Target: an M48 family peptidase from unclassified Candidatus Bathyarchaeota, possibly a single domain of it.

Target sequence: MRIKNTSRYPNSDILRLVKFASKGTNSERVEMHVKNSKWAFAGRAWHDVGNSSIIKVDEQIDDLIVIRIGSPDKFPMTFKYPGLKRAPKYTVNNWKEAIVSLTAHELYHIKQRRTRKRASEIRAEIWAMKKLREYREIF

Starting minibinder sequence: MTAKAVAQYIMAMLAYYLWEADDPNESEEELAELRRRVIRELREFLRERPGKYDDDVREFIRLLEAGDIPAAEEAFTRFVLKNRLDKYFSGYQ

Backbone model:
């Protein structure tokens, strides 16, 4: 995975957290941009970006992830995926947890796309929570 | 192309621009160029695939040309909710 970080957070920490969060999903030909946010956090994936007239990525990239992480004062943040009654509600305690959960969530969507599965936000959130729980057990 | 697929395409394009515009560290020159590219794509879309969302697309073009990011974000949110795209959108809090 190629990572471009323009956020306030240290590259070495981001690389380590993204590596942890990407275990169990394929991150080949994925580029990730890590940016600041005026909100607590957000993430999105764009697929098949190699031929985009809008999106600029490095060569041989199929998918782009952009995650935006707020300043430390935005945490802890209790989050429930909007518009989905069955989505879990959980707390993200700090920016490191936000990177873990967002990276896992968006890579799960890339997995869904690459394996021709339907996009499911609930399944992506369940996967993200699994990775976040694993993170908390180690750190 | 189905109406839902059209709405998802519009959503993906606008989401990318609005996310780049939300970064306080982005270059104003790069954002202006991206805005022009998005407006061009939206105008092409109106010409090539006129339909159900034409009024929404025209509104987005107007807001982007004015550089009114808060209004564009509000219009984007209404578009996503109106078309039941919220389950396909990774939002933020």
């Amino acid at each position: 995975m190629r990572i471009k970080n323009t956020s306030r957070y240290p590259n070495s920490d981001i690389l380590r957290l993204v590596k942890f969060a990407s275990k169990g999903t394929n991150s080949e030909r994925v580029e990730m941009h890590v940016k600041n946010s005026k909100w607590a956090f957000a993430g999105r994936a764009w697929h098949d970006v190699g031929n985009s007239s809008i999106i600029k990525v490095d060569e041989q990239i199929d998918d782009l992830i952009v995650i935006r992480i707020g300043s430390p004062d935005k945490f802890p943040m209790t989050f429930k995926y909007p518009g989905l009654k069955r989505a879990p509600k959980y707390t993200v305690n700090n920016w490191k947890e936000a990177i873990v959960s967002l990276t896992a969530h968006e890579l799960y969507h890339i997995k869904q796309r690459r394996t021709r599965k339907r996009a499911s936000e609930i399944r992506a959130e369940i996967w993200a929570m699994k990775k976040l729980r694993e993170y908390r057990e180690i750190f | 192309m189905t109406a839902k697929a059209v709405a998802q395409y519009i959503m993906a394009m606008l989401a990318y621009y609005l996310w780049e515009a939300d970064d306080p560290n982005e270059s104003e020159e790069e954002l202006a160029e991206l805005r022009r590219r998005v407006i061009r794509e939206l105008r092409e879309f109106l010409r090539e695939r006129p339909g159900k969302y034409d009024d929404d697309v025209r509104e987005f073009i107007r807001l982007l040309e004015a550089g009114d990011i808060p209004a564009a974000e509000e219009a984007f949110t209404r578009f996503v909710l109106k078309n039941r795209l919220d389950k396909y959108f990774s939002g933020y809090q």

All structures and binding effects here are model predictions, not experimental findings.

## Trial 1: A75L

The binder mutation A75L appears inconsequential for predicted binding. Position 75 sits in helix 4, where neither alanine nor leucine keeps hold of the target, so the extra hydrophobic bulk presumably has nothing to engage. The starting design stays.

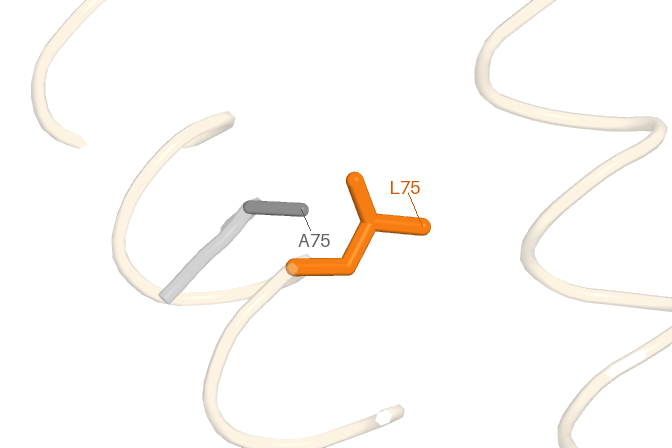
A75L, with no target residue close enough to draw; close-ups show the old side chain in gray, the new one in orange and target residues in blue. Only one of the repeated predictions is pictured each time, with dashes for its possible hydrogen bonds; the text follows the consensus of the predictions, so the two can differ.

## Trial 2: R37F

With R37F installed, the design is predicted to be an inferior binder. R37, in helix 2, hydrogen-bonds to the backbone of target I54, which a phenyl ring cannot do. Losing that bond may matter, though the variant cannot be placed reliably on the target. R37 stays.

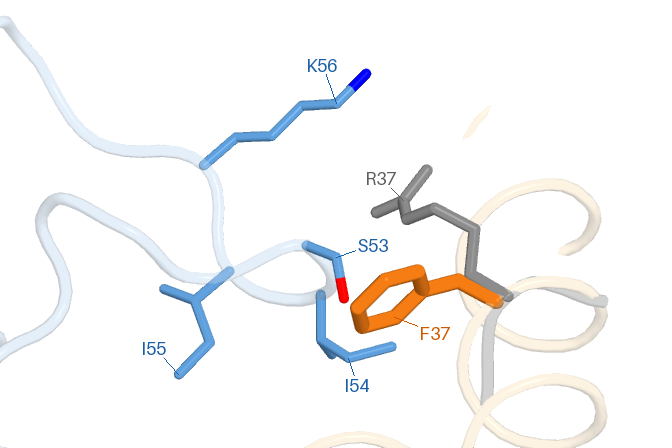
R37F laid onto the earlier design's pose, beside target S53, I54, I55 and K56.

## Trial 3: Y16W and Q93N

The computed binding outlook for Y16W with Q93N is likely negative. Y16, in helix 1, rests against the hydrophobic target residues W46, I55 and L64, while the terminal Q93 only grazes target W39, M77 and F79. Tryptophan may be too bulky for the tyrosine's site, but the variant's placement is uncertain and the two effects cannot be separated. Both mutations are dropped.

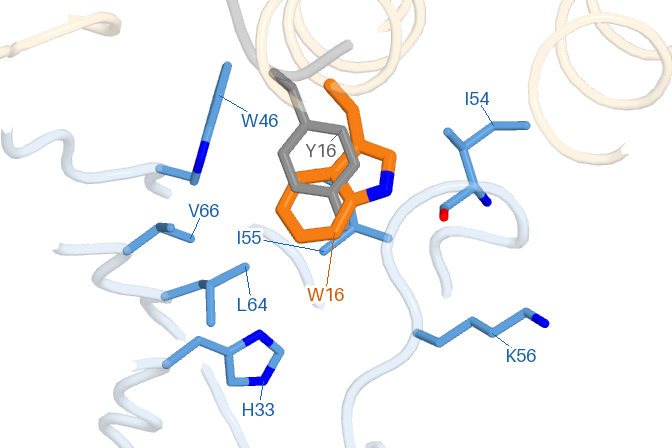
Y16W among target W46, I54, I55, L64 and V66.

## Trial 4: L34K

When L34K is modeled, the complex is destabilized. L34, in helix 2, only brushes target I54, and the lysine variant settles into no trustworthy binding mode. So light a contact explains little, although a charge may be unwelcome beside that hydrophobic side chain. L34 stays.

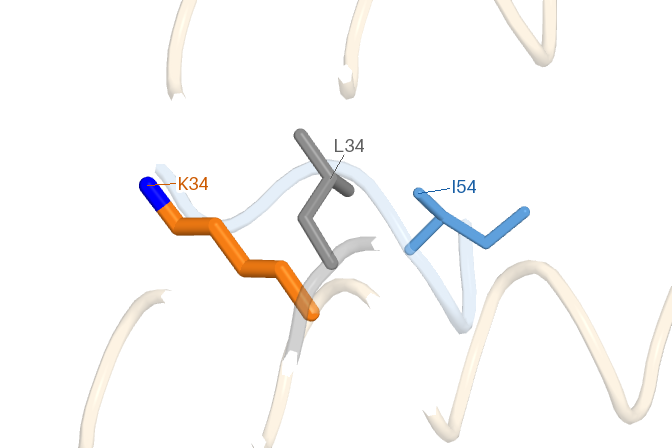
L34K next to target I54.

## Trial 5: Y92L

Y92L appears to make no real difference to predicted binding. Y92, in the binder's C-terminal loop, lies against target F41 and A42, whereas leucine finds no lasting partner. Elsewhere, binder R37 gains contact with target K56. The aromatic contacts seem dispensable in this pose, but with no advantage to leucine, Y92 stays.

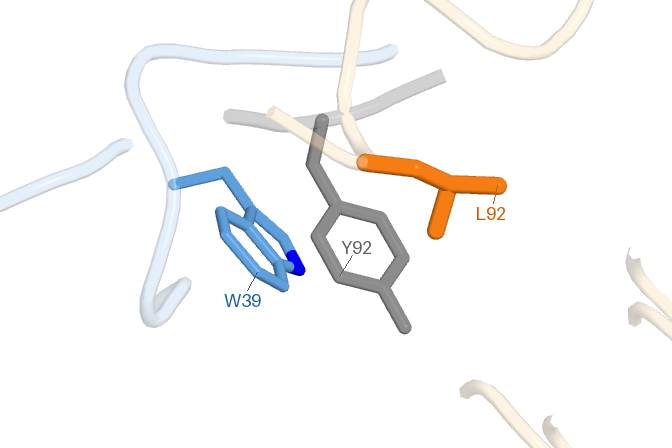
Y92L near target W39, with the old binder laid onto the new pose.

## Trial 6: W19Y

With W19Y in place, the design is expected to bind less well. W19, in helix 1, covers target A42, G43, R44, V66 and R68, and its backbone hydrogen-bonds to R68. The variant's position on the target is unresolved, but tyrosine's smaller ring plausibly covers too little of this broad strand surface. W19 stays.

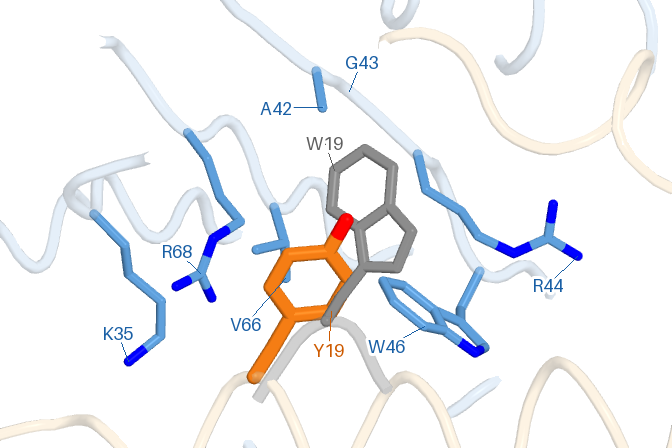
W19Y with target A42, G43, R44, W46, V66 and R68.

## Trial 7: M1Q

For M1Q, the predicted binding outlook is likely positive. Neither residue at the binder's N-terminus engages the target, so any effect is presumably indirect. Binder K87 and Y88 gain backbone hydrogen bonds to target Y81 and R44, respectively, and binder R37 meets target K56. Binder W19 loses its bond to target R68, and binder Y92 leaves target A42. M1Q is carried forward in the best design so far.

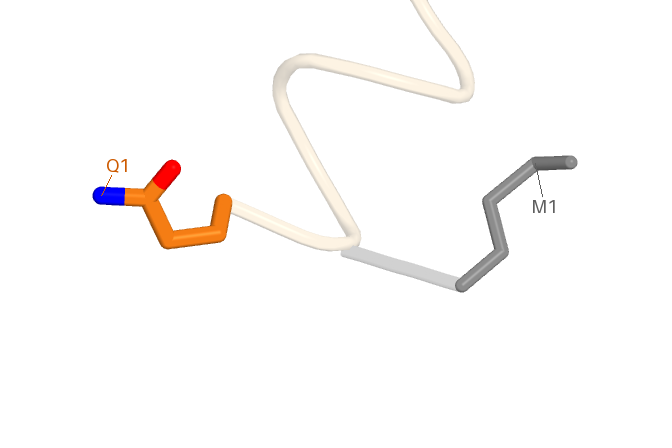
M1Q, with the old binder laid onto the new pose and no target residue close enough to draw.

## Trial 8: R37Q

Modeling R37Q gives a less stable complex. Binder R37 hydrogen-bonds to the backbone of target I54 and leans against I54 and K56, despite sharing the lysine's positive charge. Glutamine removes that repulsion but only skims target S53, I54 and K56. Binder K87 and Y92 also lose backbone bonds to the target. Taken with R37F, this suggests that the site needs both arginine's reach and its hydrogen-bond donors. R37 stays.

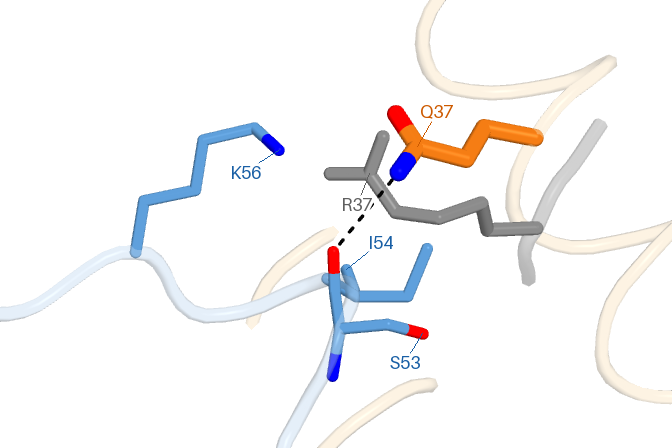
R37Q beside target S53, I54 and K56.

## Trial 9: N25D and I69L

N25D with I69L appears strongly beneficial to predicted binding. In the loop after helix 1, N25 hydrogen-bonds to the backbone of target T6, while D25 simply rests against T6. Position 69, in helix 4, has no persistent target contact either way. Binder S90 trades hydrogen bonds with target G43 and E106 for contact with target Y81.

A negative charge may suit the neighborhood of target K35, but the contacts do not explain so large a gain, and neither mutation can be credited alone. Both enter the best design so far.

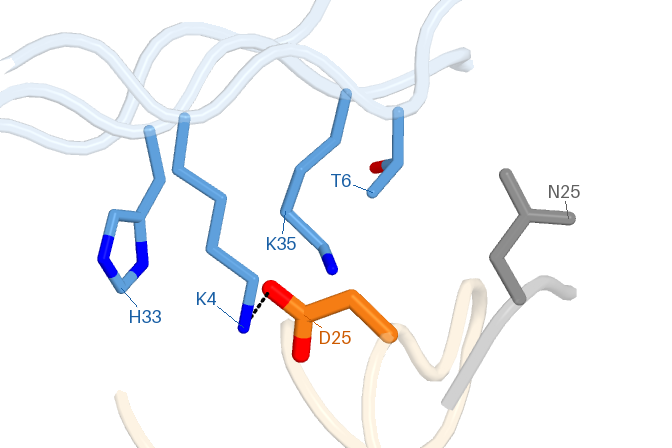
N25D near target K4, T6, H33 and K35, with the old binder laid onto the new pose.

## Trial 10: E41Q and Y92W

With E41Q and Y92W installed, the design is predicted to be a far poorer binder. In helix 2, Q41 keeps the glutamate's contact with target I54 but loses its hydrogen bond to target S53, perhaps because an amide is a weaker acceptor than a carboxylate. Binder Y92 lies against target W39, whereas W92 meets target R44. The pose shifts, and binder Y88 loses its backbone bond to R44. Either mutation could be responsible, and neither is kept.

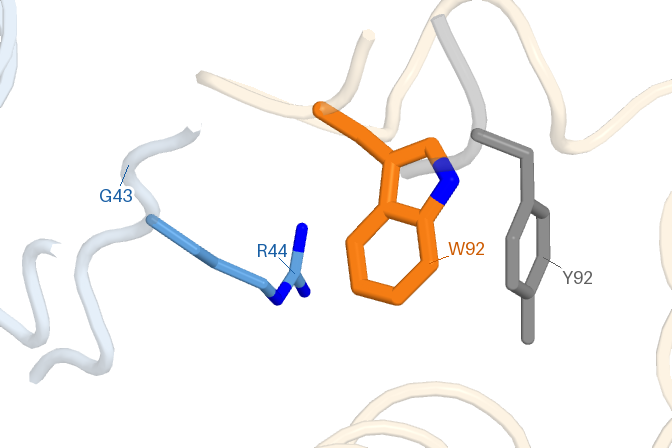
Y92W near target G43 and R44, with the old binder laid onto the new pose.

## Trial 11: S90Y

The modeled binding outlook for S90Y is likely negative. In the C-terminal loop, S90 touches target Y81, while tyrosine lies against target G43 instead. Binder D25 also exchanges its contact with target T6 for a hydrogen bond to target N36. A small side chain may let this loop sit more comfortably against the target. S90 stays.

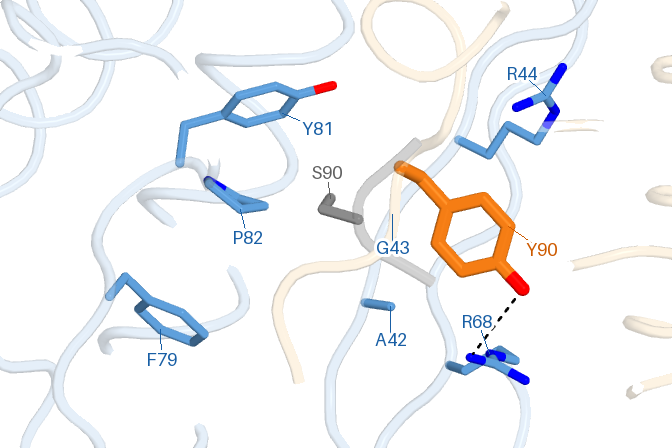
S90Y among target A42, G43, R44, R68, F79 and Y81.

## Trial 12: D54S

When D54S is modeled, the complex is stabilized. Binder position 54, in helix 3, has no sustained target contact with either side chain, yet the pose shifts. Binder Y88 gains a backbone-to-backbone hydrogen bond with target H47 and touches target D48, while binder F89 settles against target W46. Binder Y16, D23 and D25 give up contacts with target I54, K35 and T6, respectively.

The reseated C-terminal loop may account for the gain, though how a remote serine brings it about is unclear. D54S joins the best design so far.

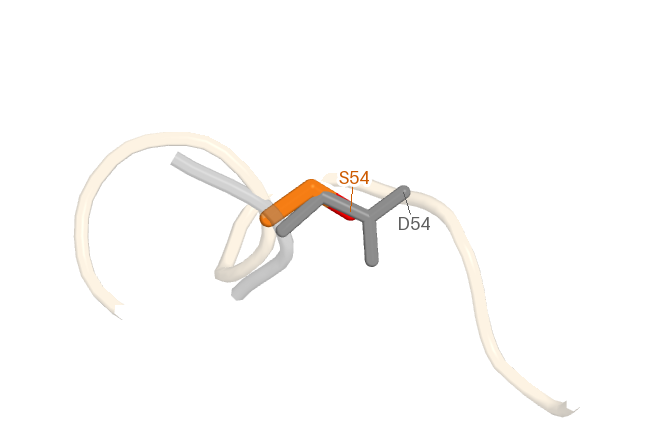
D54S, with the old binder laid onto the new pose and no target residue close enough to draw.

## Trial 13: Y88H and F89M

Y88H with F89M appears highly detrimental to predicted binding. Binder Y88 bonds to the backbone of target H47 and rests against target D48 and R113, and histidine keeps none of this. Binder F89 lies against target W46, whereas methionine only brushes target R44 and Y81. Binder S90 also loses its backbone pairing with target A45. The large aromatic rings probably help seat the loop, though their separate contributions are unknown. Both mutations are dropped.

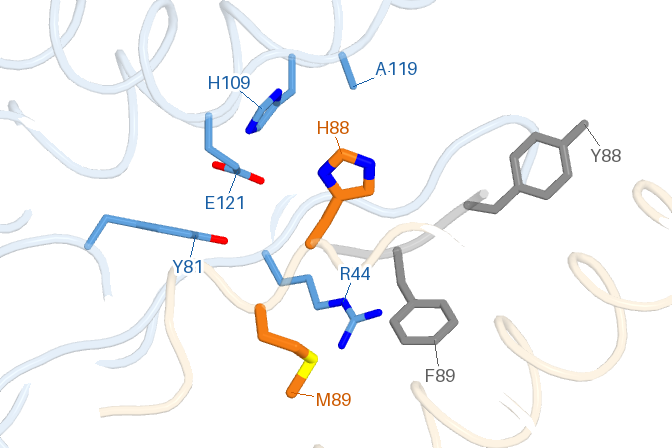
Y88H and F89M near target R44, Y81, H109 and E121, with the old binder laid onto the new pose.

## Trial 14: M13W and G91W

Carrying M13W and G91W, the design is expected to be a much weaker binder. M13, in helix 1, touches target I54, and the backbone of loop residue G91 hydrogen-bonds to target Y81. No dependable arrangement emerges for the variant. Either tryptophan could crowd the interface, and replacing glycine also restricts the loop's backbone. Neither is kept.

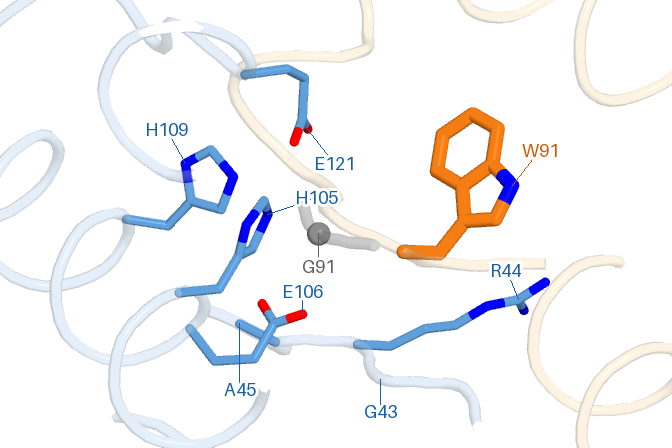
G91W among target G43, R44, A45, H105, E106, H109 and E121.

## Trial 15: M13V and D23Q

For M13V with D23Q, the computed binding outlook is strongly negative. V13 preserves methionine's contact with target I54. D23, in the loop after helix 1, forms a salt bridge with target R68 and hydrogen-bonds to target S37 and the backbone of K38, while Q23 merely rests against R68. Binder A12 and Y88 also lose backbone bonds to target W46 and H47. The lost aspartate network is a plausible cause, but valine may contribute. Both mutations are dropped.

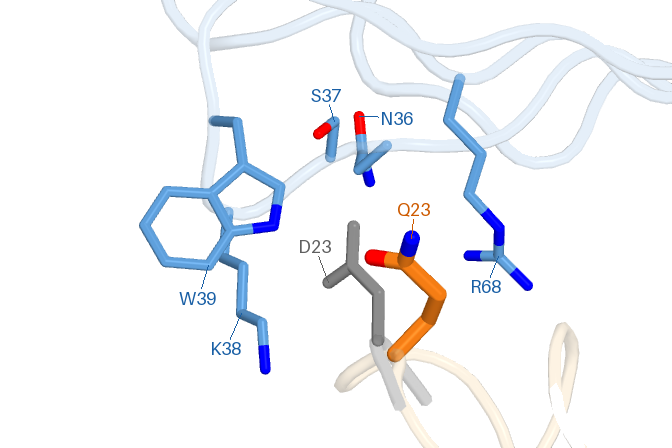
D23Q beside target N36, S37, K38, W39 and R68.

## Trial 16: W19H

In the model, W19H greatly destabilizes the complex. Histidine keeps tryptophan's contacts with target W46, V66 and R68, and even adds a hydrogen bond to R68, but no longer covers target A42, G43 and R44. Binder Y88 and F89 also let go of target H47, D48 and W46. As with W19Y, a smaller ring seems unable to replace the broad indole. W19 stays.

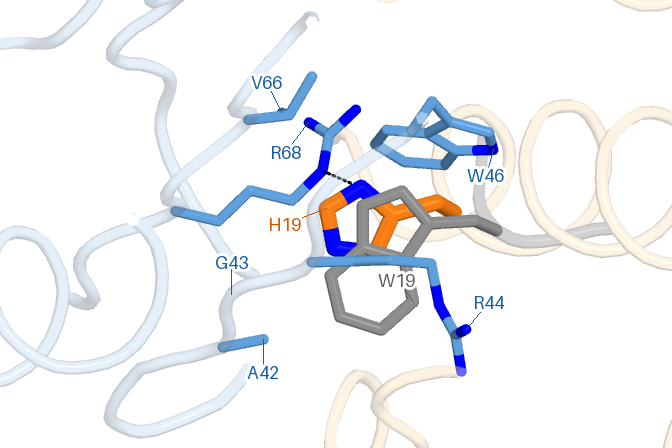
W19H with target A42, G43, R44, W46, V66 and R68.

## Trial 17: D23L

D23L appears very harmful to predicted binding. Leucine still touches target R68, but loses aspartate's salt bridge and its hydrogen bonds to target S37, K38 and R68. This time the position changes alone, and the result resembles that of the variant containing D23Q. The polar, basic site seems to want a short carboxylate. D23 stays.

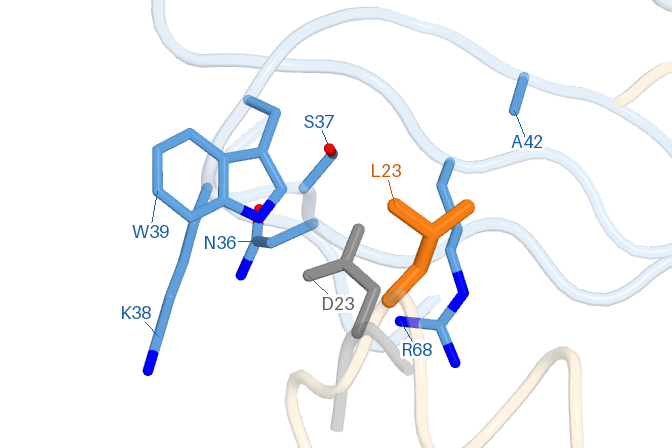
D23L beside target S37, K38, W39 and R68.

## Trial 18: E41R

With E41R installed, the design is predicted to be a markedly inferior binder. Binder E41 hydrogen-bonds to target S53, while arginine only grazes S53 and I54. Neighboring binder R37 trades its bond to the S53 backbone for one to the I54 backbone, and binder Y88 loses its pairing with target H47. The variant containing E41Q also lost the bond from position 41 to S53, which suggests that the acidic acceptor matters. E41 stays.

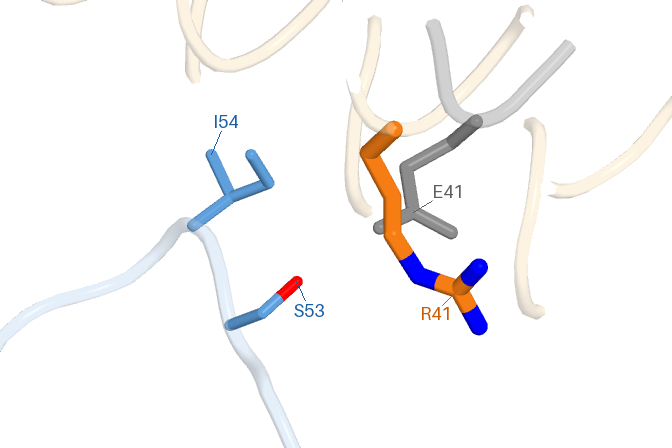
E41R next to target S53 and I54.

## Trial 19: Y16T and E26N

The predicted binding outlook for Y16T with E26N is very unfavorable. Binder Y16 rests against target W46, I55 and L64, and loop residue E26 forms a salt bridge with target K35. Threonine is probably too small to cover that hydrophobic patch, and asparagine lacks the charge. The variant cannot be positioned with any certainty, and neither mutation can be singled out. Both are dropped.

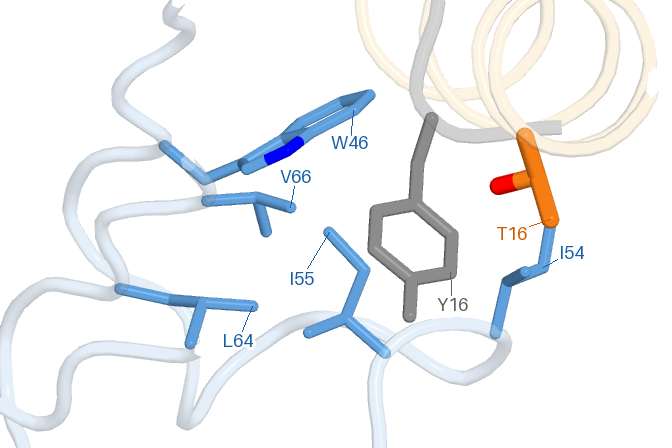
Y16T among target W46, I54, I55, L64 and V66.

## The best design overall

The design from trial 12 is the best overall, carrying M1Q, N25D, D54S and I69L. It is predicted to bind far better than the starting design, with a confidently modeled interface. Of these mutations, only N25D touches the target.

Final sequence: QTAKAVAQYIMAMLAYYLWEADDPDESEEELAELRRRVIRELREFLRERPGKYSDDVREFIRLLEAGDLPAAEEAFTRFVLKNRLDKYFSGYQ

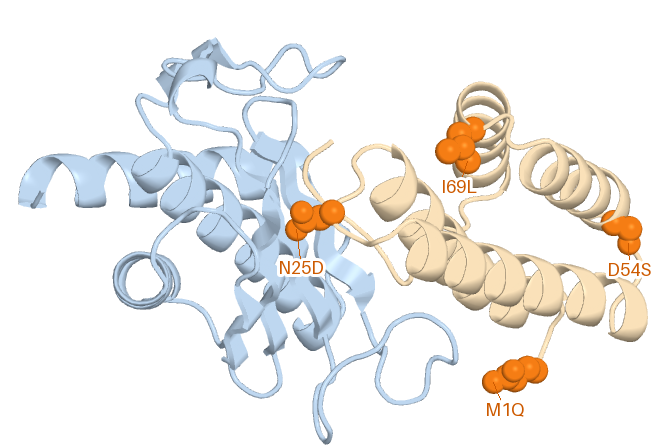
The final complex, with the target in pale blue, the binder in pale orange and side chains that differ from the start as orange spheres.

## What this target wants

The predictions favor large aromatics on helix 1. Binder W19 spans the target strands around A42 to W46, V66 and R68, and smaller rings fare worse. Binder Y16 suits the patch of target W46, I55 and L64, though its replacements were only tried alongside other mutations.

They also favor acidic residues facing target K35 and R68. Binder D23 has the clearest support, with E20 and E26 adding salt bridges and D25 lying against K35. At the target's S53–I54 loop, they favor the hydrogen bonding of binder R37 and E41, with hydrophobic contact from binder M13 and V38.

In the C-terminal loop, the preferred pattern is aromatic Y88 and F89, small S90 and G91, and backbone pairing with target G43, A45 and H47. Binder Y92 touches target F79, Y81 and L102 in the final model, though leucine was tolerated there in an earlier pose.

The predictions argue against shrinking W19, removing the charge of D23, reversing that of E41, replacing R37, putting lysine at position 34 or adding bulk at position 90. Positions away from the interface remain worth exploring, since M1Q and D54S each improve modeled binding without touching the target.